# Designing a minibinder against putidaredoxin

The target is bacterial putidaredoxin.

Target sequence: MSKVVYVSHDGTRRELDVADGVSLMQAAVSNGIYDIVGDCGGSASCATCHVYVNEAFTDKVPAANEREIGMLECVTAELKPNSRLCCQIIMTPELDGIVVDVPDRQW

Starting binder: GPYEREIIEILKNIFKYINRYVDRVLGEEDSRESREIKRIIKRSMFYKMVDELQEIGYKIPVQ

Structure prediction before any mutation:
């Protein structure tokens, strides 16, 4: 189990313990963090699990693949250098303590 | 796959179309309730369009 912190647009912080191999999108949805939608079920076929990865962890998260990069162009909130689709971020012990900011909209 | 870029472009166009259409039809009001109603409709349209594309042979991963 490793910790993840979701910071909502209004500054509310939610901390979850997440098993290795579980995506940050799945953990959020399963625990009632409805700011993250994940309408395509985690296949990176939509842009509804958009988060901003804290800069302390950007080098620890595997690089986005071509599908994620293409779909990030469709996010409705501001696209930033640290934007990711959190269905593509899989929990590992190296990511323990990862913080993600959740944008104000996901469609 | 050989169609990865084409599929990405199709998905981008679907996503942009749905957002533009629903925001135009339901107005630009930006409240939690308005966003939730729009999200429900946008999700329904998304899966409908994906189903139609899959029927004519596109392989679009959704789960």

All structures and binding effects described here are predicted by computation, not measured.

1. The first step makes K42D and V62Q in the starting binder, the initial parent. K42, on helix 2, rests on target W107 near the like-charged R105, while loop residue V62 grazes target C40, S43 and S45. The variant is predicted to be a worse binder than the parent. No reliable pose emerges, so contacts cannot explain the result, and the parent stays.

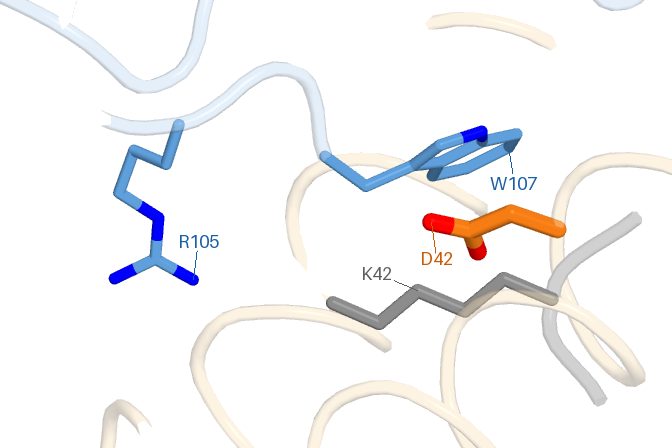
K42D is laid onto the parent's pose beside target R105 and W107, with the old side chain gray, the new one orange and target residues blue. Each close-up shows one of several predicted models, with close polar atoms joined by dashes; the text goes by what most predictions agree on, which may be fewer bonds.

2. L11N and F15M alter helix 1, where L11 touches target S45 and M71, and F15 lies against target C46, A47, T48, C74 and W107. Carrying both, the binder is expected to attach less firmly. Its placement is uncertain, but a polar amide and a flexible methionine may together cover this largely nonpolar patch less well.

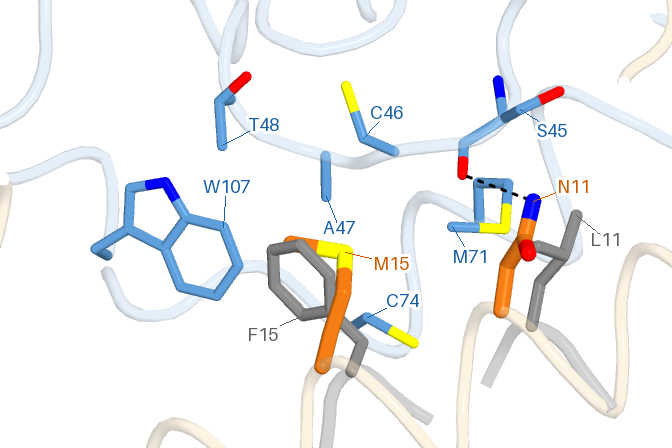
F15M and L11N are shown with target S45, C46, M71, C74 and W107.

3. I7Q changes a helix 1 residue that only brushes target R67. R39L replaces a helix 2 arginine that touches target V37 and forms a salt bridge with target D39. Predicted affinity after these edits is reduced. The model settles on no clear pose. Leucine cannot keep the salt bridge, a plausible cost, though I7Q may contribute.

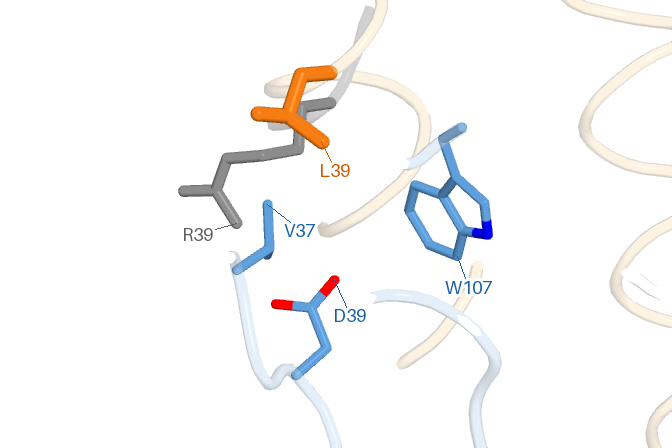
R39L is shown with target V37, D39 and W107.

4. I7L again varies the residue at the edge of target R67, while F46V shortens a helix 2 side chain that leans on target W107. With both in place, modelled binding falls. There is no dependable structure, but valine probably cannot replace a phenyl ring against the tryptophan. Its effect is not separated from that of I7L.

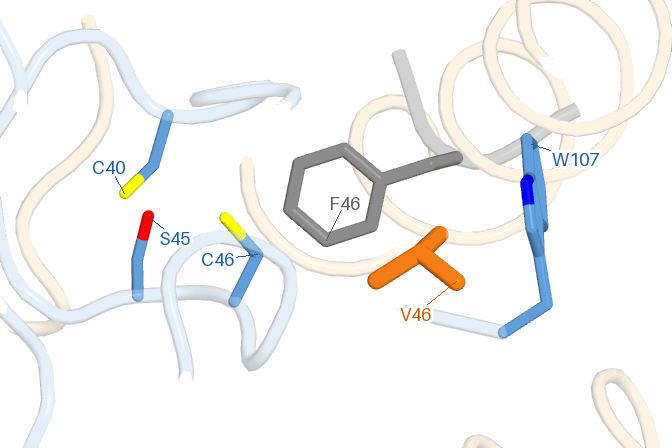
F46V is shown with target C40, S45, C46 and W107.

5. I8F and F15I exchange residue types along helix 1. I8 touches target E66, R67 and G70, and F15 meets target C46, A47, T48, C74 and W107. Carrying the pair, the design is predicted to be a stronger binder, and it becomes the parent. F8 covers target R67, G70 and M71, while I15 gives up target A47 and T48 and gains M71. Binder K12 gains packing on target G70 and M71 while losing it on E73. Binder K16 reaches target C74, and binder L11 leaves target M71. The helix seems to seat better with its bulk redistributed, though neither edit can claim the gain alone.

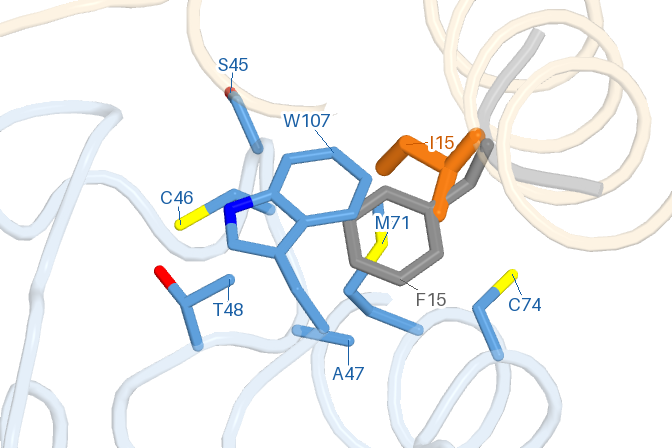
F15I is shown with target C46, A47, T48, M71, C74 and W107.

6. I15K puts a lysine where isoleucine contacts target C46, M71, C74 and W107. Relative to the parent, the edit is predicted to be highly detrimental to binding. No trustworthy pose remains. The likely reason is that a charged amine must shed water to enter this sulfur-rich, aromatic patch and finds little compensation there.

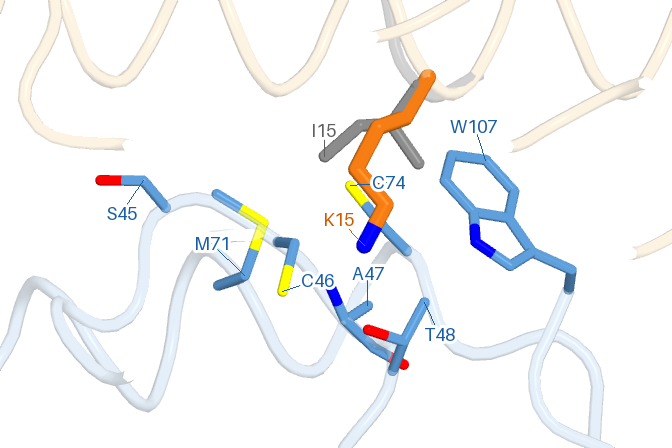
I15K is laid onto the parent's pose among target C46, M71, C74 and W107.

7. P61D alters the binder's C-terminal loop, where the backbone of P61 hydrogen-bonds to target S43 and S45. In the model, the variant looks like a worse binder than the parent. D61 keeps both bonds and rests against target S43, but three packing contacts vanish elsewhere: binder K12 with target M71, binder I15 with target C46, and binder R43 with target V37. Proline's rigidity may help position the whole binder.

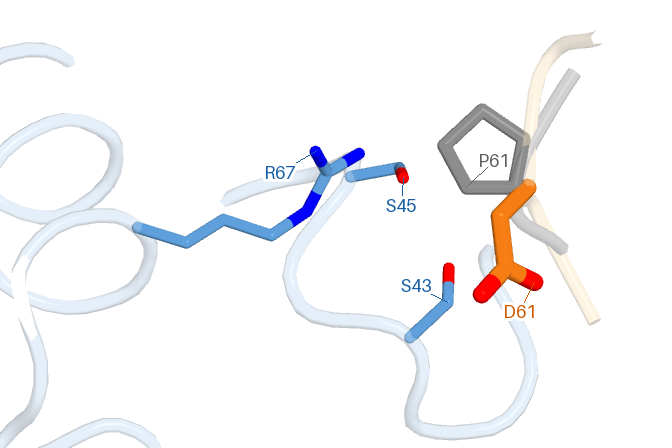
P61D is shown with target S43, S45 and R67.

8. K12N and K42V replace a lysine on each helix. K12 lies along target G70, M71 and C74 and pairs with E73, while K42 rests on target W107 and hydrogen-bonds to its backbone. Carrying these edits, the binder is expected to attach far less firmly. Its pose is unresolved. Asparagine cannot form the salt bridge and valine's side chain cannot donate a hydrogen bond, so either loss could matter.

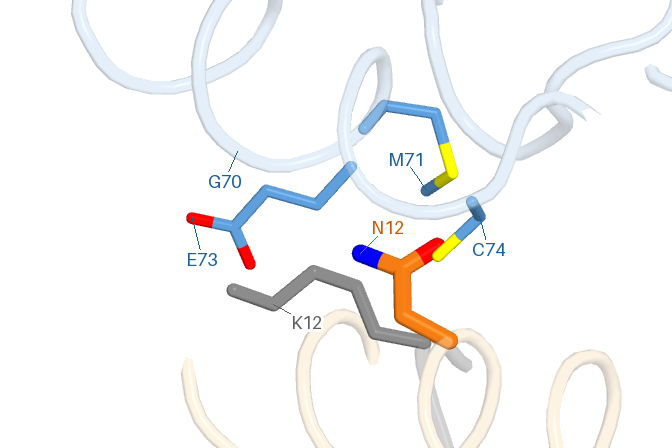
K12N is laid onto the parent's pose beside target G70, M71, E73 and C74.

9. K12R changes the same partner of target E73. R43I replaces a helix 2 arginine that touches target V37, D39 and W107 and forms a salt bridge with D39. Computed affinity after the two edits is greatly reduced. R12 keeps the lysine's packing and I43 still touches target D39 and W107, but both salt bridges disappear. Binder I18 and N19 also leave target W107, and binder Y47 loses a hydrogen bond to target D39. Packing apparently cannot substitute for the charge pairs, and keeping a charge does not ensure that it stays paired.

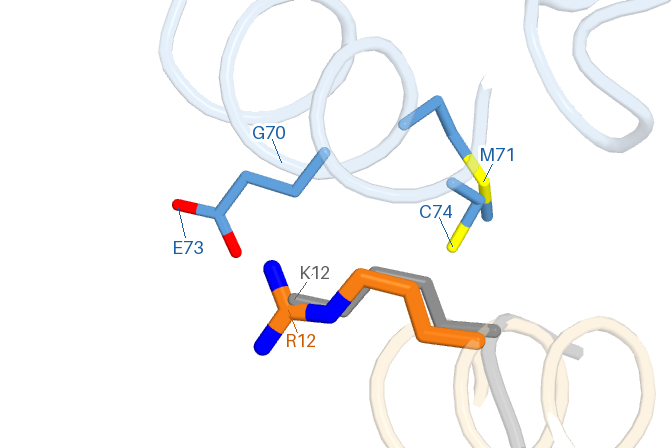
K12R is shown with target G70, M71, E73 and C74.

10. Y47H changes a helix 2 tyrosine that lies against target D39 and hydrogen-bonds to its side chain and backbone. With histidine in place, predicted binding rises, and the variant becomes the parent. H47 keeps the packing and the side-chain bond but drops the backbone bond. The contacts alone do not explain the gain, though the smaller polar ring may fit more comfortably beside the carboxylate.

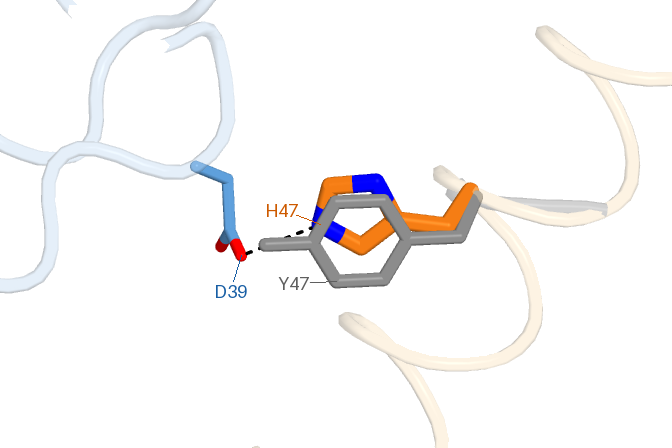
Y47H is shown with target D39.

11. L11A trims a side chain touching target S45, and R35Q neutralizes a helix 2 charge close to target R105. Carrying both, the design is predicted to be a weaker binder than the parent. Neither new residue holds a lasting contact. Binder F8 loses target G70, and binder I15 loses target C46 and W107, although binder K16 gains target E73 and binder F46 gains target C40 and C46. Poorer packing along helix 1 may outweigh any relief of repulsion.

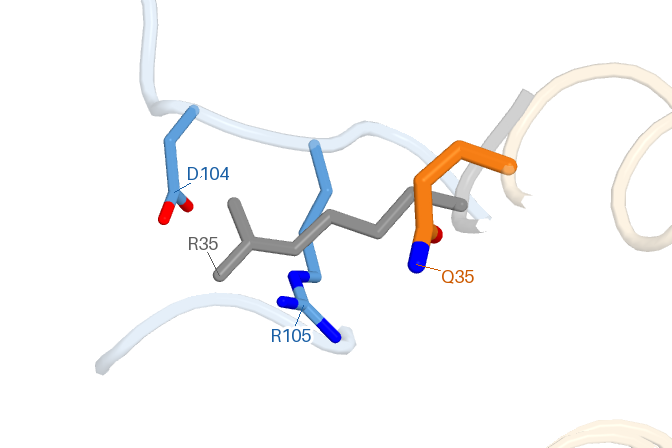
R35Q is shown with target D104 and R105.

12. I15F returns phenylalanine to the position facing target C46, M71, C74 and W107, while K42H replaces the lysine bonded to the backbone of target W107. Relative to the parent, the pair is expected to be very detrimental to binding. No convincing pose is found. The larger ring may crowd a helix that now carries F8, and histidine may fall short of the lysine's reach.

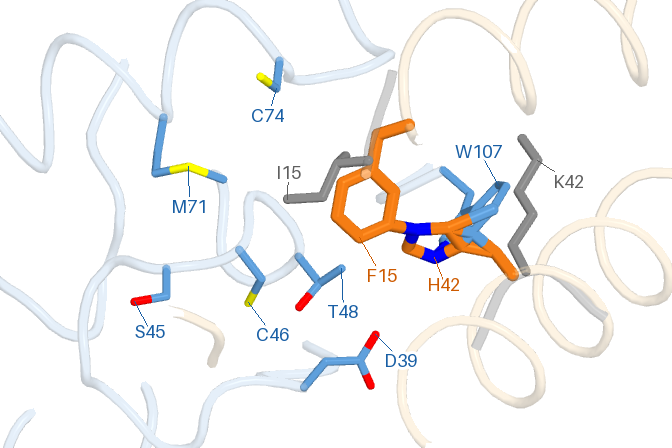
I15F and K42H are shown with target D39, C46, M71, C74 and W107.

13. R35E reverses the binder's charge near target R105, and V62L enlarges a loop residue resting on target C40. The modelled variant looks like a worse binder than the parent. E35 forms a salt bridge with target R105, L62 still touches target C40, and binder F46 gains target C46. These contacts do not account for the decline, a reminder that an added salt bridge need not improve a design.

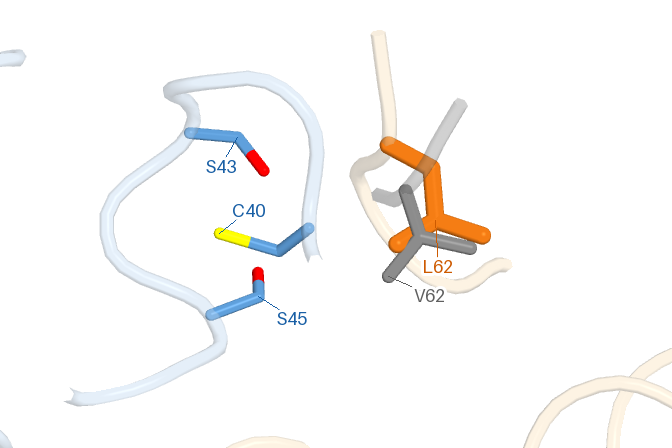
V62L is shown with target C40, S43 and S45.

14. F46Y adds a hydroxyl to the ring lying against target D39 and W107, and K59E reverses a loop charge with no lasting target contact. Carrying both, the binder is expected to attach more firmly, and it becomes the parent. Y46 keeps the old contacts, adds target C46 and hydrogen-bonds to the backbone of target S45. Binder L11 regains target M71, while binder I15 leaves target C46. The new hydrogen bond is a plausible cause, but a contribution from E59 cannot be excluded.

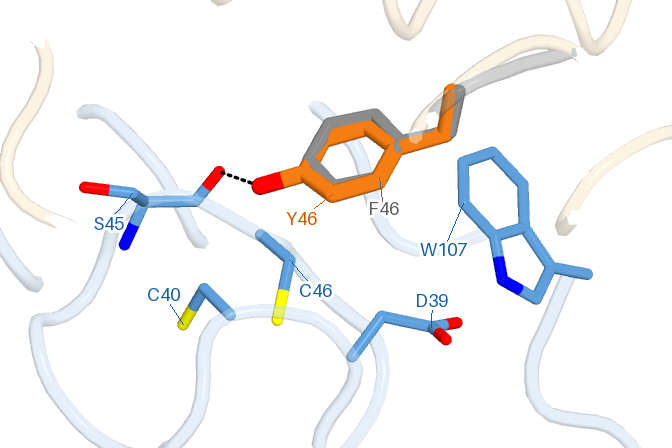
F46Y is shown with target D39, C40, S45, C46 and W107.

15. I15F and Y46F restore two starting residues. I15 touches target M71, C74 and W107, while Y46 touches target D39, C46 and W107 and bonds to S45. Predicted affinity after these edits is sharply reduced. F15 trades target M71 for C46, A47 and T48, and F46 loses target C46 and the S45 bond. Binder L11 leaves target M71, and binder K16 loses its salt bridge with target E73, though binder E4 gains one with target R67. The reversions probably disturb the fit of both helices, in unknown proportions.

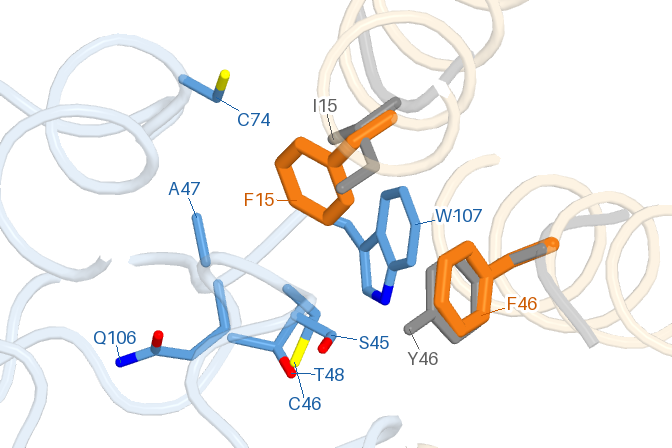
I15F and Y46F are shown with target S45, C46, A47, T48, C74 and W107.

16. F8H changes the ring covering target R67, G70 and M71, while Y46W enlarges the one that sits among target D39, C46 and W107 and bonds to S45. With both in place, computed binding falls. H8 hydrogen-bonds to the side chain and backbone of target R67 but leaves G70. W46 adds target C40 but lacks the S45 bond. Among other shifts, binder L11 and N19 lose target M71 and T76, respectively. The new interactions apparently do not repay those given up.

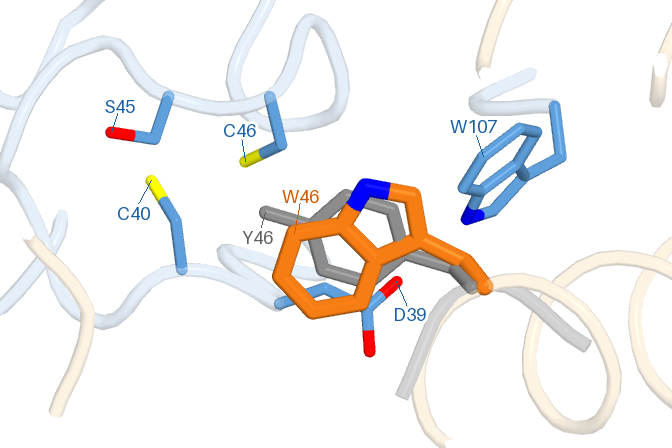
Y46W is shown with target D39, C40, S45, C46 and W107.

17. F8Y adds a hydroxyl to the ring on target R67, G70 and M71. Relative to the parent, the edit is predicted to be detrimental to binding. Y8 loses target G70, binder L11 leaves target M71, and binder K12 and K16 both lose their salt bridges with target E73. In exchange, binder E4 pairs with target R67 and binder I15 touches target C46. As with histidine here, a polar group on the ring may nudge helix 1 out of position.

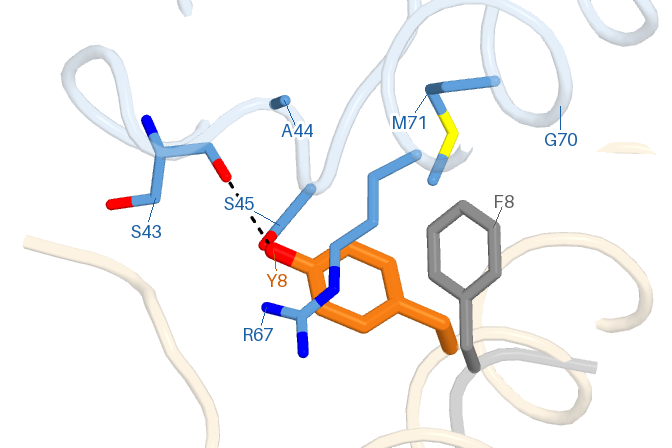
F8Y is shown with target S43, A44, S45, R67, G70 and M71.

The best design comes from step 14. It carries I8F, F15I, F46Y, Y47H and K59E, and is predicted to bind far better than the starting binder.

Final binder: GPYEREIFEILKNIIKYINRYVDRVLGEEDSRESREIKRIIKRSMYHKMVDELQEIGYEIPVQ

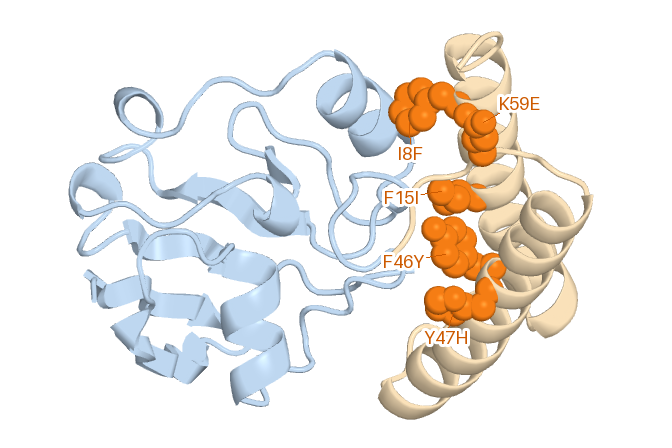
The final complex is shown with the target pale blue, the binder pale orange and the side chains that differ from the start as orange spheres.

On helix 1, the predictions favor a nonpolar face around target M71: phenylalanine at binder position 8, leucine at 11 and isoleucine at 15, flanked by lysines at 12 and 16 that pair with target E73. Target W107 is enclosed by both helices, through binder I15, I18, N19, R39, K42, R43 and Y46. On helix 2, the favored residues are lysine at 42 for the backbone of target W107, arginine at 43 and histidine at 47 for target D39, and tyrosine at 46 for the backbone of target S45. In the binder's tail, P61 and Q63 supply backbone hydrogen bonds, with proline preferred to aspartate at 61.

Single edits argue against lysine at binder position 15 and tyrosine at 8. With less certainty, paired edits argue against restoring phenylalanine at 15 alongside F8, shrinking L11 or the ring at 46, and replacing the binder's K12, R35, R39, K42 or R43.